Researcher: What surface of the target, a bacterial DUF7660 domain-containing protein, does this antibody Fv cover?

The target sequence is MGDRLFEVLEAVQDEASFVGFAELLAADRRSADSLAITLDGFQGEWANQSIADFLEAASAWATSSSFGELPGPKPSNPWQAFALFLWAGRIYE

The starting Fv is VH: EVQLVQSGAEVKKPGESLKISCKGSGYRFEKYHIGWVRQMPGKGLEWMGMIVPYFSDTSYSPSFQGQVTISADKSITTAYLQWSSLKASDTAMYYCARIEFRLKDGKPPPWGQGTLVTVSS VL: DIVMTQTPLSSPVTLGQPASISCRSSQSVLDPLLGTQLSWLQQRPGQPPRLLIYKVSNRLSGVPDRFSGSGAGTDFTLKISRVEAEDVGVYYCMQTYRGTITFGGGTKVEIK

Computed backbone of the complex, before any changes:
Amino acid sequence: MGDRLFEVLEAVQDEASFVGFAELLAADRRSADSLAITLDGFQGEWANQSIADFLEAASAWATSSSFGELPGPKPSNPWQAFALFLWAGRIYE
Amino acid sequence: EVQLVQSGAEVKKPGESLKISCKGSGYRFEKYHIGWVRQMPGKGLEWMGMIVPYFSDTSYSPSFQGQVTISADKSITTAYLQWSSLKASDTAMYYCARIEFRLKDGKPPPWGQGTLVTVSS
Amino acid sequence: DIVMTQTPLSSPVTLGQPASISCRSSQSVLDPLLGTQLSWLQQRPGQPPRLLIYKVSNRLSGVPDRFSGSGAGTDFTLKISRVEAEDVGVYYCMQTYRGTITFGGGTKVEIK
Repeated sequence: MGDRLFEVLEAVQDEASFVGFAELLAADRRSADSLAITLDGFQGEWANQSIADFLEAASAWATSSSFGELPGPKPSNPWQAFALFLWAGRIYE
Repeated sequence: EVQLVQSGAEVKKPGESLKISCKGSGYRFEKYHIGWVRQMPGKGLEWMGMIVPYFSDTSYSPSFQGQVTISADKSITTAYLQWSSLKASDTAMYYCARIEFRLKDGKPPPWGQGTLVTVSS
Repeated sequence: DIVMTQTPLSSPVTLGQPASISCRSSQSVLDPLLGTQLSWLQQRPGQPPRLLIYKVSNRLSGVPDRFSGSGAGTDFTLKISRVEAEDVGVYYCMQTYRGTITFGGGTKVEIK
């Protein structure tokens, strides 16, 4: 089935599609509020619950991966790079 | 329980290929870095590189760039280290480890038990 | 690359006496967000390494309080207040600054 929200991220190419992704990400965060936090500290797919943890996770991923420029899946444009930064705040531990 | 379990010891000849594995269990495997560390007989630890399986985002130590390939298959929660053509100097113990830059909960990240690779004629 | 220099190479110690291990980084490993990215590993004979201390002085859960870390700038120290037989092994400092990883050369602690 795949992660529907990640499919939207992959389509990010400009300001409008970036803002659209950010809005869906916010709605996804809000939906996760109804889920229990599991023993590993996740709430659904969200590794990070506070704003501080979210930003810390995104920043740690960005510095460890050179903002996704290392070998592997790479952002195709700067708007997608920003979307990947936000995504890392959701899923990166 | 959170574990990394590595594939068994290998005895190979120079020029042969090899792919060793590191299987994670008990945690969300794809959301963390898995790193690889070499320890030559009687020597210290050497950093080789790492991957975040979710992104397939790899990085390599300059000494190992182009010498090995790090990969993962998140559907079976397994990371890999592979050589296209082994050299006798690749004889070593190889460890995988979960690498954490934040250590939010203060719990020890797991290390695999090691895979001894012996390359000799 | 950030070079990590450990001294001594070997530290023979009488049971119950202290041991002290030094590590120097070739440059700062202080991350403004994550703190000082200096860790200590222990490798007992025949075993994989394990993390003892992270961010200079924070013991991982399960690590005895006889282990302590300290340091500032580029100079760091691991101390064992009273060495026990189970503390025999090789100790490595490790830096993880900005996704780069390098190890010190190791210090062998042994009972004399």

Modeller: It covers helices bearing aromatic and small side chains, neighbouring acidic loops, and the target's C-terminal end. Every structure and outcome here is computed, and none is measured. Binder residues carry VH or VL, and the rest are the target's. Numbering is sequential along each chain.

Researcher: What happens in the first trial, VH Y54V with VH F101P?

Modeller: The pair is inferior to the start by the score. VH Tyr54 originally lies against Phe6, Trp87 and Ile91 and hydrogen-bonds to Trp87, while VH Phe101 touches Ser64. The variant cannot be placed reliably, so its contacts are unknown and neither substitution can be singled out.

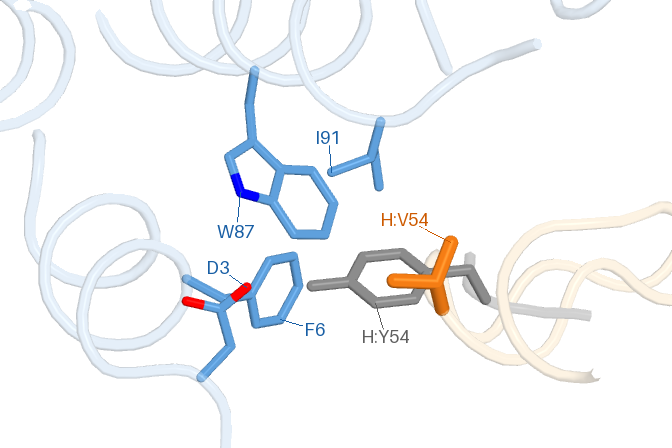
VH Y54V beside Phe6, Trp87 and Ile91, with the old side chain gray, the new orange and target residues blue. Only one of the repeated predictions is pictured each time, with dashes for its possible hydrogen bonds; the text follows the consensus of the predictions, so the two can differ.

Researcher: And VH D57R?

Modeller: The calculation disfavors it, so the start stays. VH Asp57 only grazes Trp61, Ser65, Pro71 and Pro73. A longer, positive side chain may fit poorly there, but the modelled arrangement is too uncertain to tell.

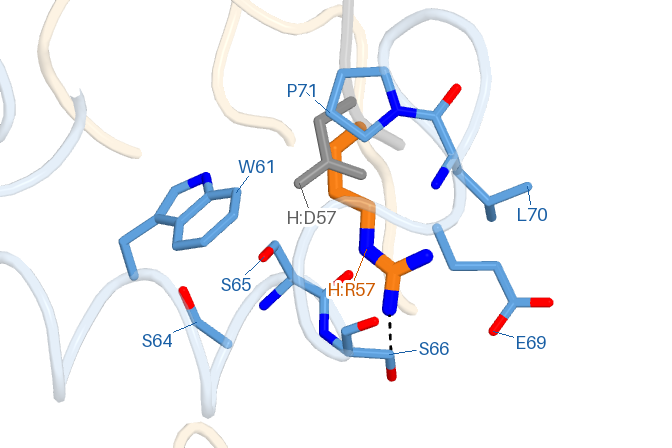
VH D57R near Trp61, Ser65 and Pro71.

Researcher: How does VH K31S with VH V52F fare?

Modeller: It is predicted to bind far better and becomes the best design so far. VH Ser31 gives up the lysine's salt bridge to Glu45 and its packing on Phe42 and Ile91, but hydrogen-bonds to Ile91's backbone and keeps the backbone bond with Glu93. Where VH Val52 scarcely reaches Tyr92, VH Phe52 nestles against Trp61, Ile91 and Tyr92. Nearby, VH Asp57 gains a hydrogen bond to Ser65, and VH Thr58 loses its backbone pairing with Pro71. The ring plausibly fills a hydrophobic gap, though the credit belongs to the pair.

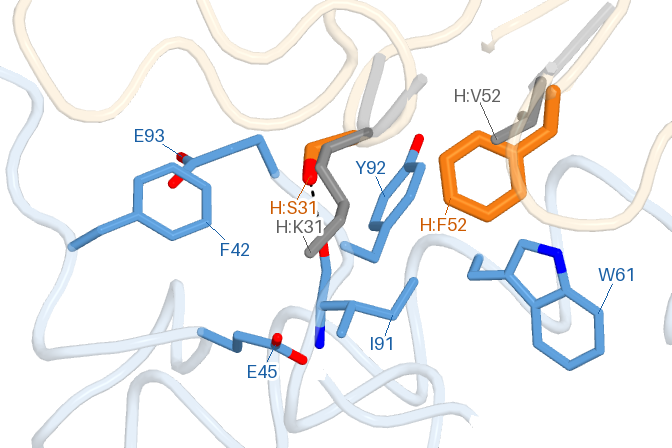
VH K31S and VH V52F with Glu45, Trp61, Ile91, Tyr92 and Glu93.

Researcher: On that background, what about VH Y32L with VH D57S?

Modeller: They are about level by the score and are not kept. VH Leu32 touches Glu93 as the tyrosine does, while VH Ser57 loses the aspartate's contacts with Ser65 and Gly68. New packing of VH Arg102 against Tyr92 and Glu93 may offset the losses.

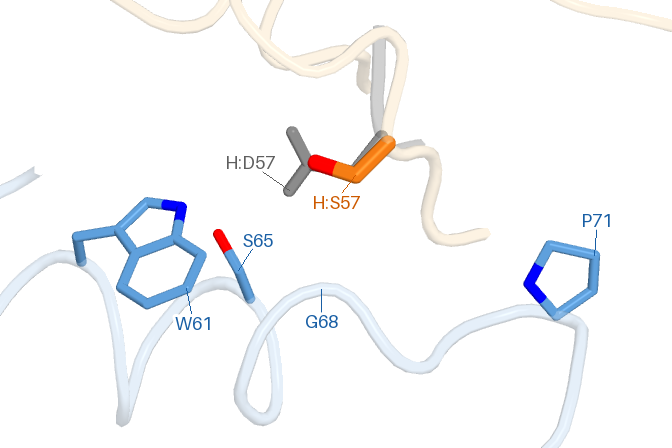
VH D57S near Trp61, Ser65 and Gly68.

Researcher: What comes of VH Y54L with VH T58F?

Modeller: This pair is favored by the calculation, and both carry forward. VH Leu54 keeps the contacts with Trp87 and Ile91 and reaches Phe6, which the tyrosine no longer does in the best design so far. VH Phe58 loses the threonine's hydrogen bonds to Leu70 and packing on Pro71, merely brushing Ser66 and Pro73. Leucine may suit its nonpolar surroundings, but the two effects are not separated.

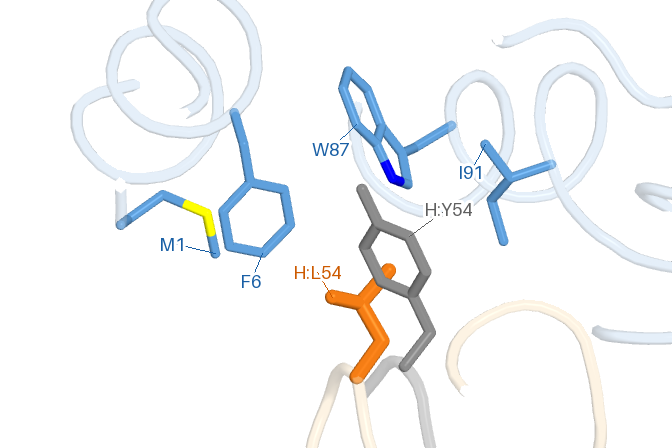
VH Y54L beside Phe6, Trp87 and Ile91.

Researcher: And VH R28F with VH D57H?

Modeller: They are far inferior by the score. VH Phe28 still meets Phe42 but loses the arginine's salt bridges to Asp40 and Glu45 and its bond to Gly44's backbone. VH His57 trades hydrogen bonds with Ser65 and Ser66 for contact with Gly68. Either loss of polar pairing could be responsible.

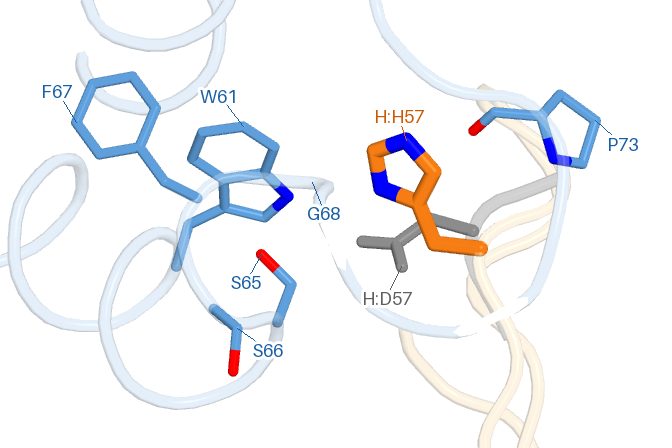
VH D57H near Ser65, Ser66 and Gly68.

Researcher: What does VH E30V with VH R102H do?

Modeller: That variant is predicted to bind worse. VH position 30 hardly reaches Ile91 either way. VH Arg102 forms a salt bridge with Glu56 and hydrogen-bonds to Asn48 and the backbones of Asp53 and Tyr92. Of these, histidine keeps only the Asn48 bond, adding a backbone bond with Glu93. VH Glu100 also comes close to Glu93, so repulsion may contribute.

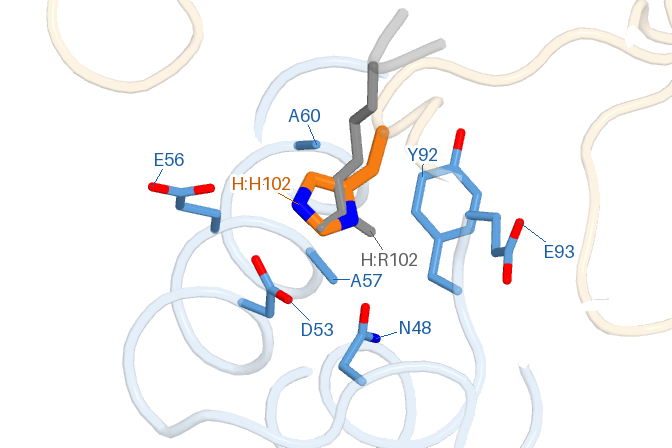
VH R102H among Asn48, Asp53, Glu56 and Glu93.

Researcher: How about VL R98S alone?

Modeller: It is disfavored by the calculation. VL Arg98 rests against Thr63, which serine barely reaches. The arginine's length probably helps, and perhaps its charge on this acidic target.

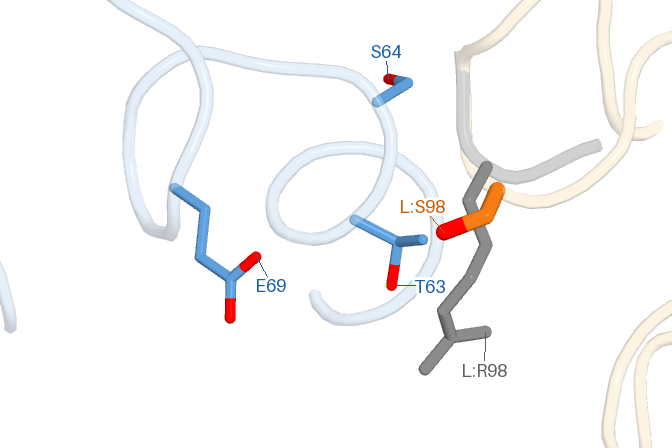
VL R98S near Thr63, Ser64 and Glu69.

Researcher: And VH S31T with VL L34F?

Modeller: Predicted binding is far worse. VH Thr31 touches Ile91 and hydrogen-bonds to Glu93, but loses the serine's bonds to their backbones. VL Phe34 adds Ser59 to the leucine's contacts with Glu56 and Ala60, while VL Leu33 leaves Glu56 and VH Arg102 releases Asp53's backbone. Extra bulk at either site may displace useful interactions.

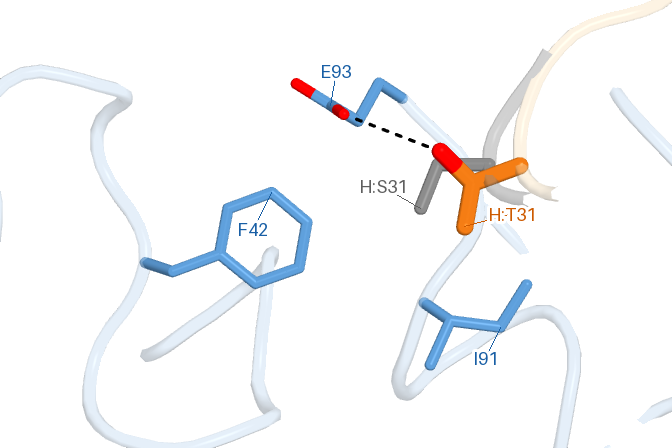
VH S31T beside Phe42, Ile91 and Glu93.

Researcher: What about VH R102L with VL L34M?

Modeller: The calculation strongly disfavors them. VH Leu102 still lies on Glu56, Ala57 and Ala60, but cannot supply the arginine's salt bridge or side-chain hydrogen bonds, and loses Tyr92 and Glu93. VL Met34 keeps Ala60 and loses Glu56. The missing polar network is a likely cause, though not isolated here.

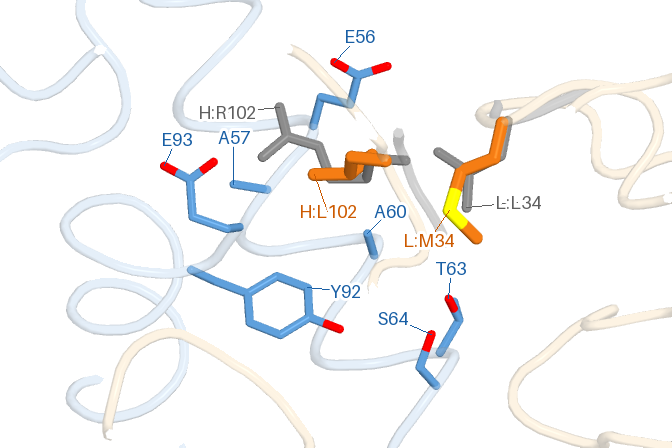
VH R102L and VL L34M with Glu56, Ala57, Ala60 and Tyr92.

Researcher: How does VL L34I fare?

Modeller: By the score, it is inferior. Isoleucine touches Glu56 and Ala60 just as leucine does, and VH Arg102 exchanges its bond to Asp53's backbone for a salt bridge with that residue. These contacts do not clearly explain the result.

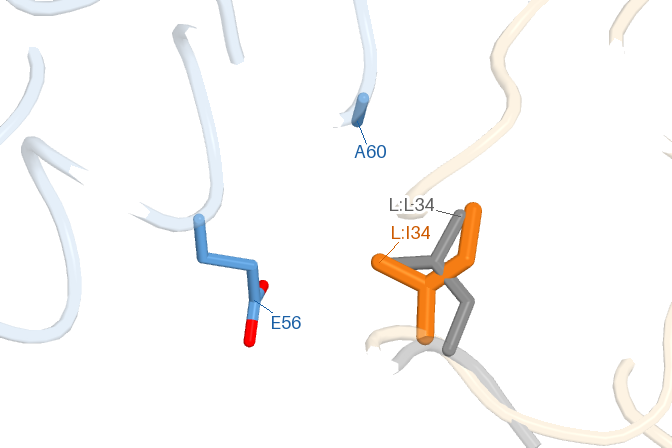
VL L34I beside Glu56 and Ala60.

Researcher: And VH R102M with VL L33I?

Modeller: The pair is predicted to bind far worse. VL Ile33 retains the contact with Glu56. VH Met102 preserves the arginine's packing but none of its hydrogen bonds or its salt bridge, suggesting that filling this space is not enough.

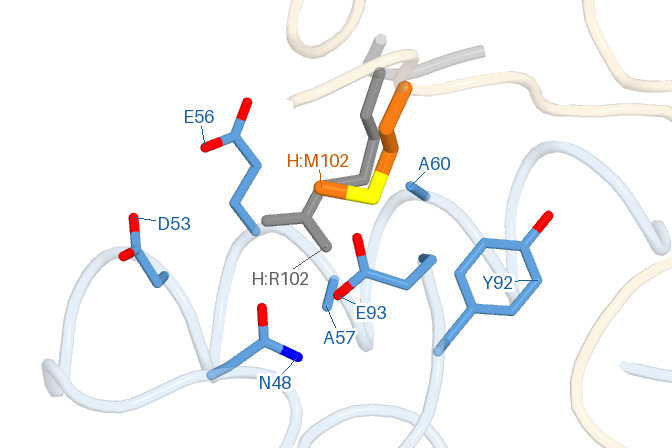
VH R102M among Asn48, Asp53, Glu56 and Tyr92.

Researcher: What does VH R102W do by itself?

Modeller: It is far inferior by the score. Tryptophan spreads over Asn48, Asp53, Glu56, Ala57, Ala60 and Glu93 without the arginine's polar bonds, and VH Ser31 loses its backbone bond with Glu93. This trial isolates the position. Like the other replacements, it suggests that the acidic site prefers a positive hydrogen-bond donor.

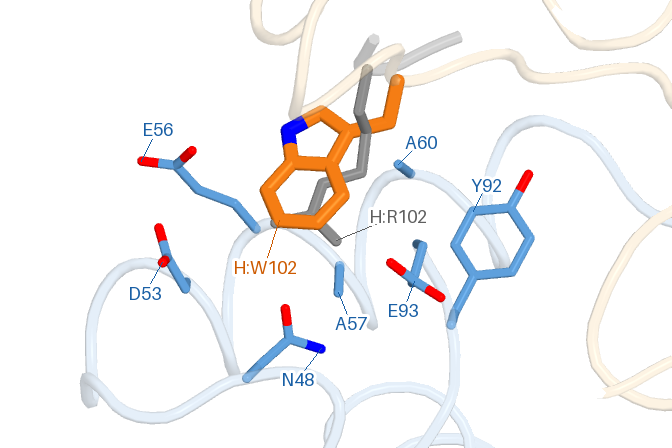
VH R102W among Asn48, Asp53, Glu56 and Glu93.

Researcher: What comes of VH S59I with VL G99L?

Modeller: They are heavily disfavored by the calculation. Beforehand, VH Ser59 touches Leu70, and VL Gly99 skims Thr63, Ser64 and Leu70. Larger side chains might crowd this region, but with no dependable structure for the variant, that is conjecture.

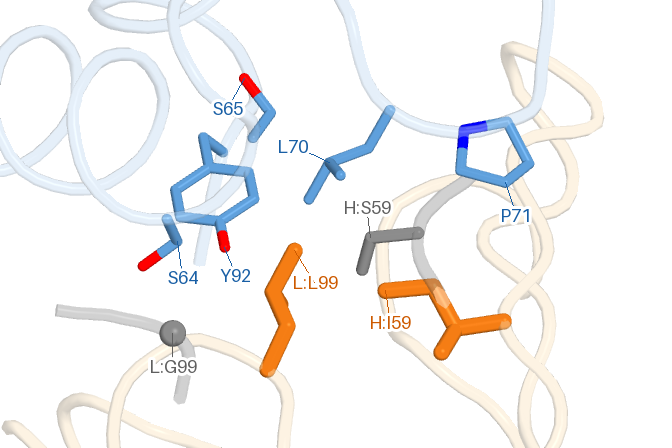
VL G99L and VH S59I near Ser64, Ser65 and Leu70.

Researcher: And VH L54M with VL R98N?

Modeller: Binding is predicted to be worse. VH Met54 still meets Phe6, Trp87 and Ile91, and VL Asn98 still meets Thr63. Elsewhere, packing is lost between VH Asp57 and Ser65 and between VL Leu34 and Ala60. Removing the arginine may matter, as it does in VL R98S, but methionine's share is unknown.

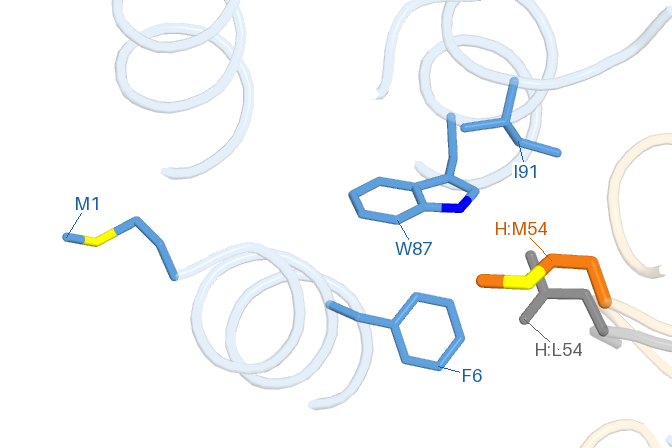
VH L54M beside Phe6, Trp87 and Ile91.

Researcher: How about VH L54P?

Modeller: It is superior by the score and is kept. Proline only brushes Phe6, giving up the leucine's packing there and on Trp87 and Ile91. VH Asp57 gains a hydrogen bond to Trp61, while VH Arg102 loses packing on Tyr92. Proline's own contacts do not explain the gain, although its rigid backbone may favor a useful shape of the CDR-H2 loop.

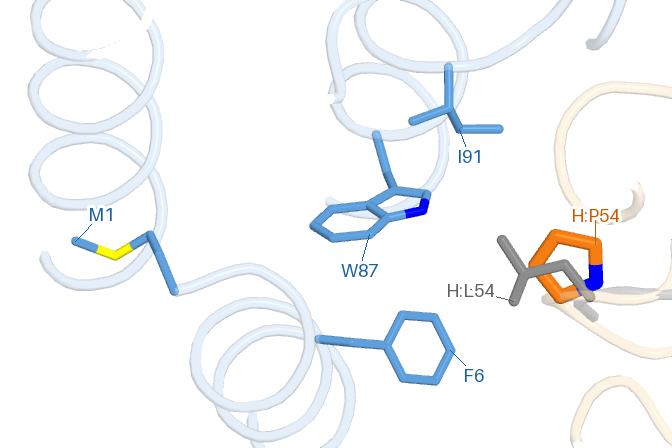
VH L54P beside Phe6, Trp87 and Ile91.

Researcher: Which design is best overall?

Modeller: The one carrying VH K31S, V52F, Y54P and T58F relative to the start, with VL unchanged. It is predicted to bind far better than the start, and its interface is modelled with confidence.

Its sequence is VH: EVQLVQSGAEVKKPGESLKISCKGSGYRFESYHIGWVRQMPGKGLEWMGMIFPPFSDFSYSPSFQGQVTISADKSITTAYLQWSSLKASDTAMYYCARIEFRLKDGKPPPWGQGTLVTVSS VL: DIVMTQTPLSSPVTLGQPASISCRSSQSVLDPLLGTQLSWLQQRPGQPPRLLIYKVSNRLSGVPDRFSGSGAGTDFTLKISRVEAEDVGVYYCMQTYRGTITFGGGTKVEIK

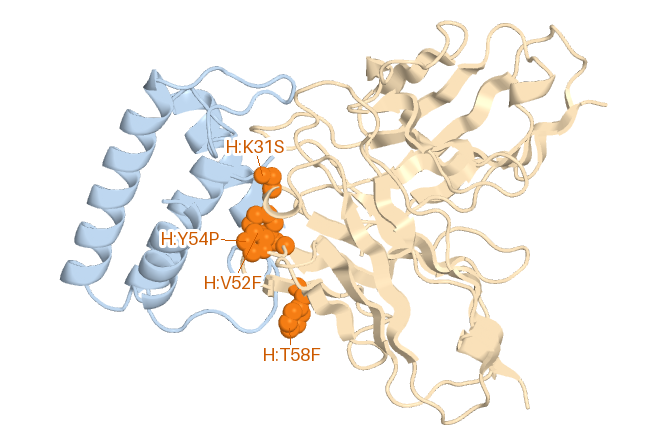
The final complex, with the target pale blue, the binder pale orange and side chains differing from the start as orange spheres.

Researcher: What does this target want from a binder?

Modeller: The predictions favor positive side chains facing its acidic residues. The clearest case is VH Arg102, which pairs with Glu56 and hydrogen-bonds to Asn48 and nearby backbone. In the final model, VH Arg28 also pairs with Asp40 and Glu45, VL Arg98 with Glu69, and the untested VH Lys104 with Glu93.

They also favor aromatic rings on the hydrophobic patch, with VH Phe52 against Trp61, Ile91 and Tyr92, beside the unvaried VH Phe55. Small, polar VH Ser31 bonds to the target's C-terminal backbone, though its benefit and that of VH Phe52 appear only together. Proline is preferred to leucine at VH 54, and leucine to isoleucine at VL 34. VH Asp57 supplies hydrogen bonds, although serine is tolerated there in one paired trial.

The predictions argue against replacing those arginines, putting arginine at VH 57, or enlarging VH 59 and VL 99 together. Above all, they disfavor trading a charged, hydrogen-bonded contact for packing alone.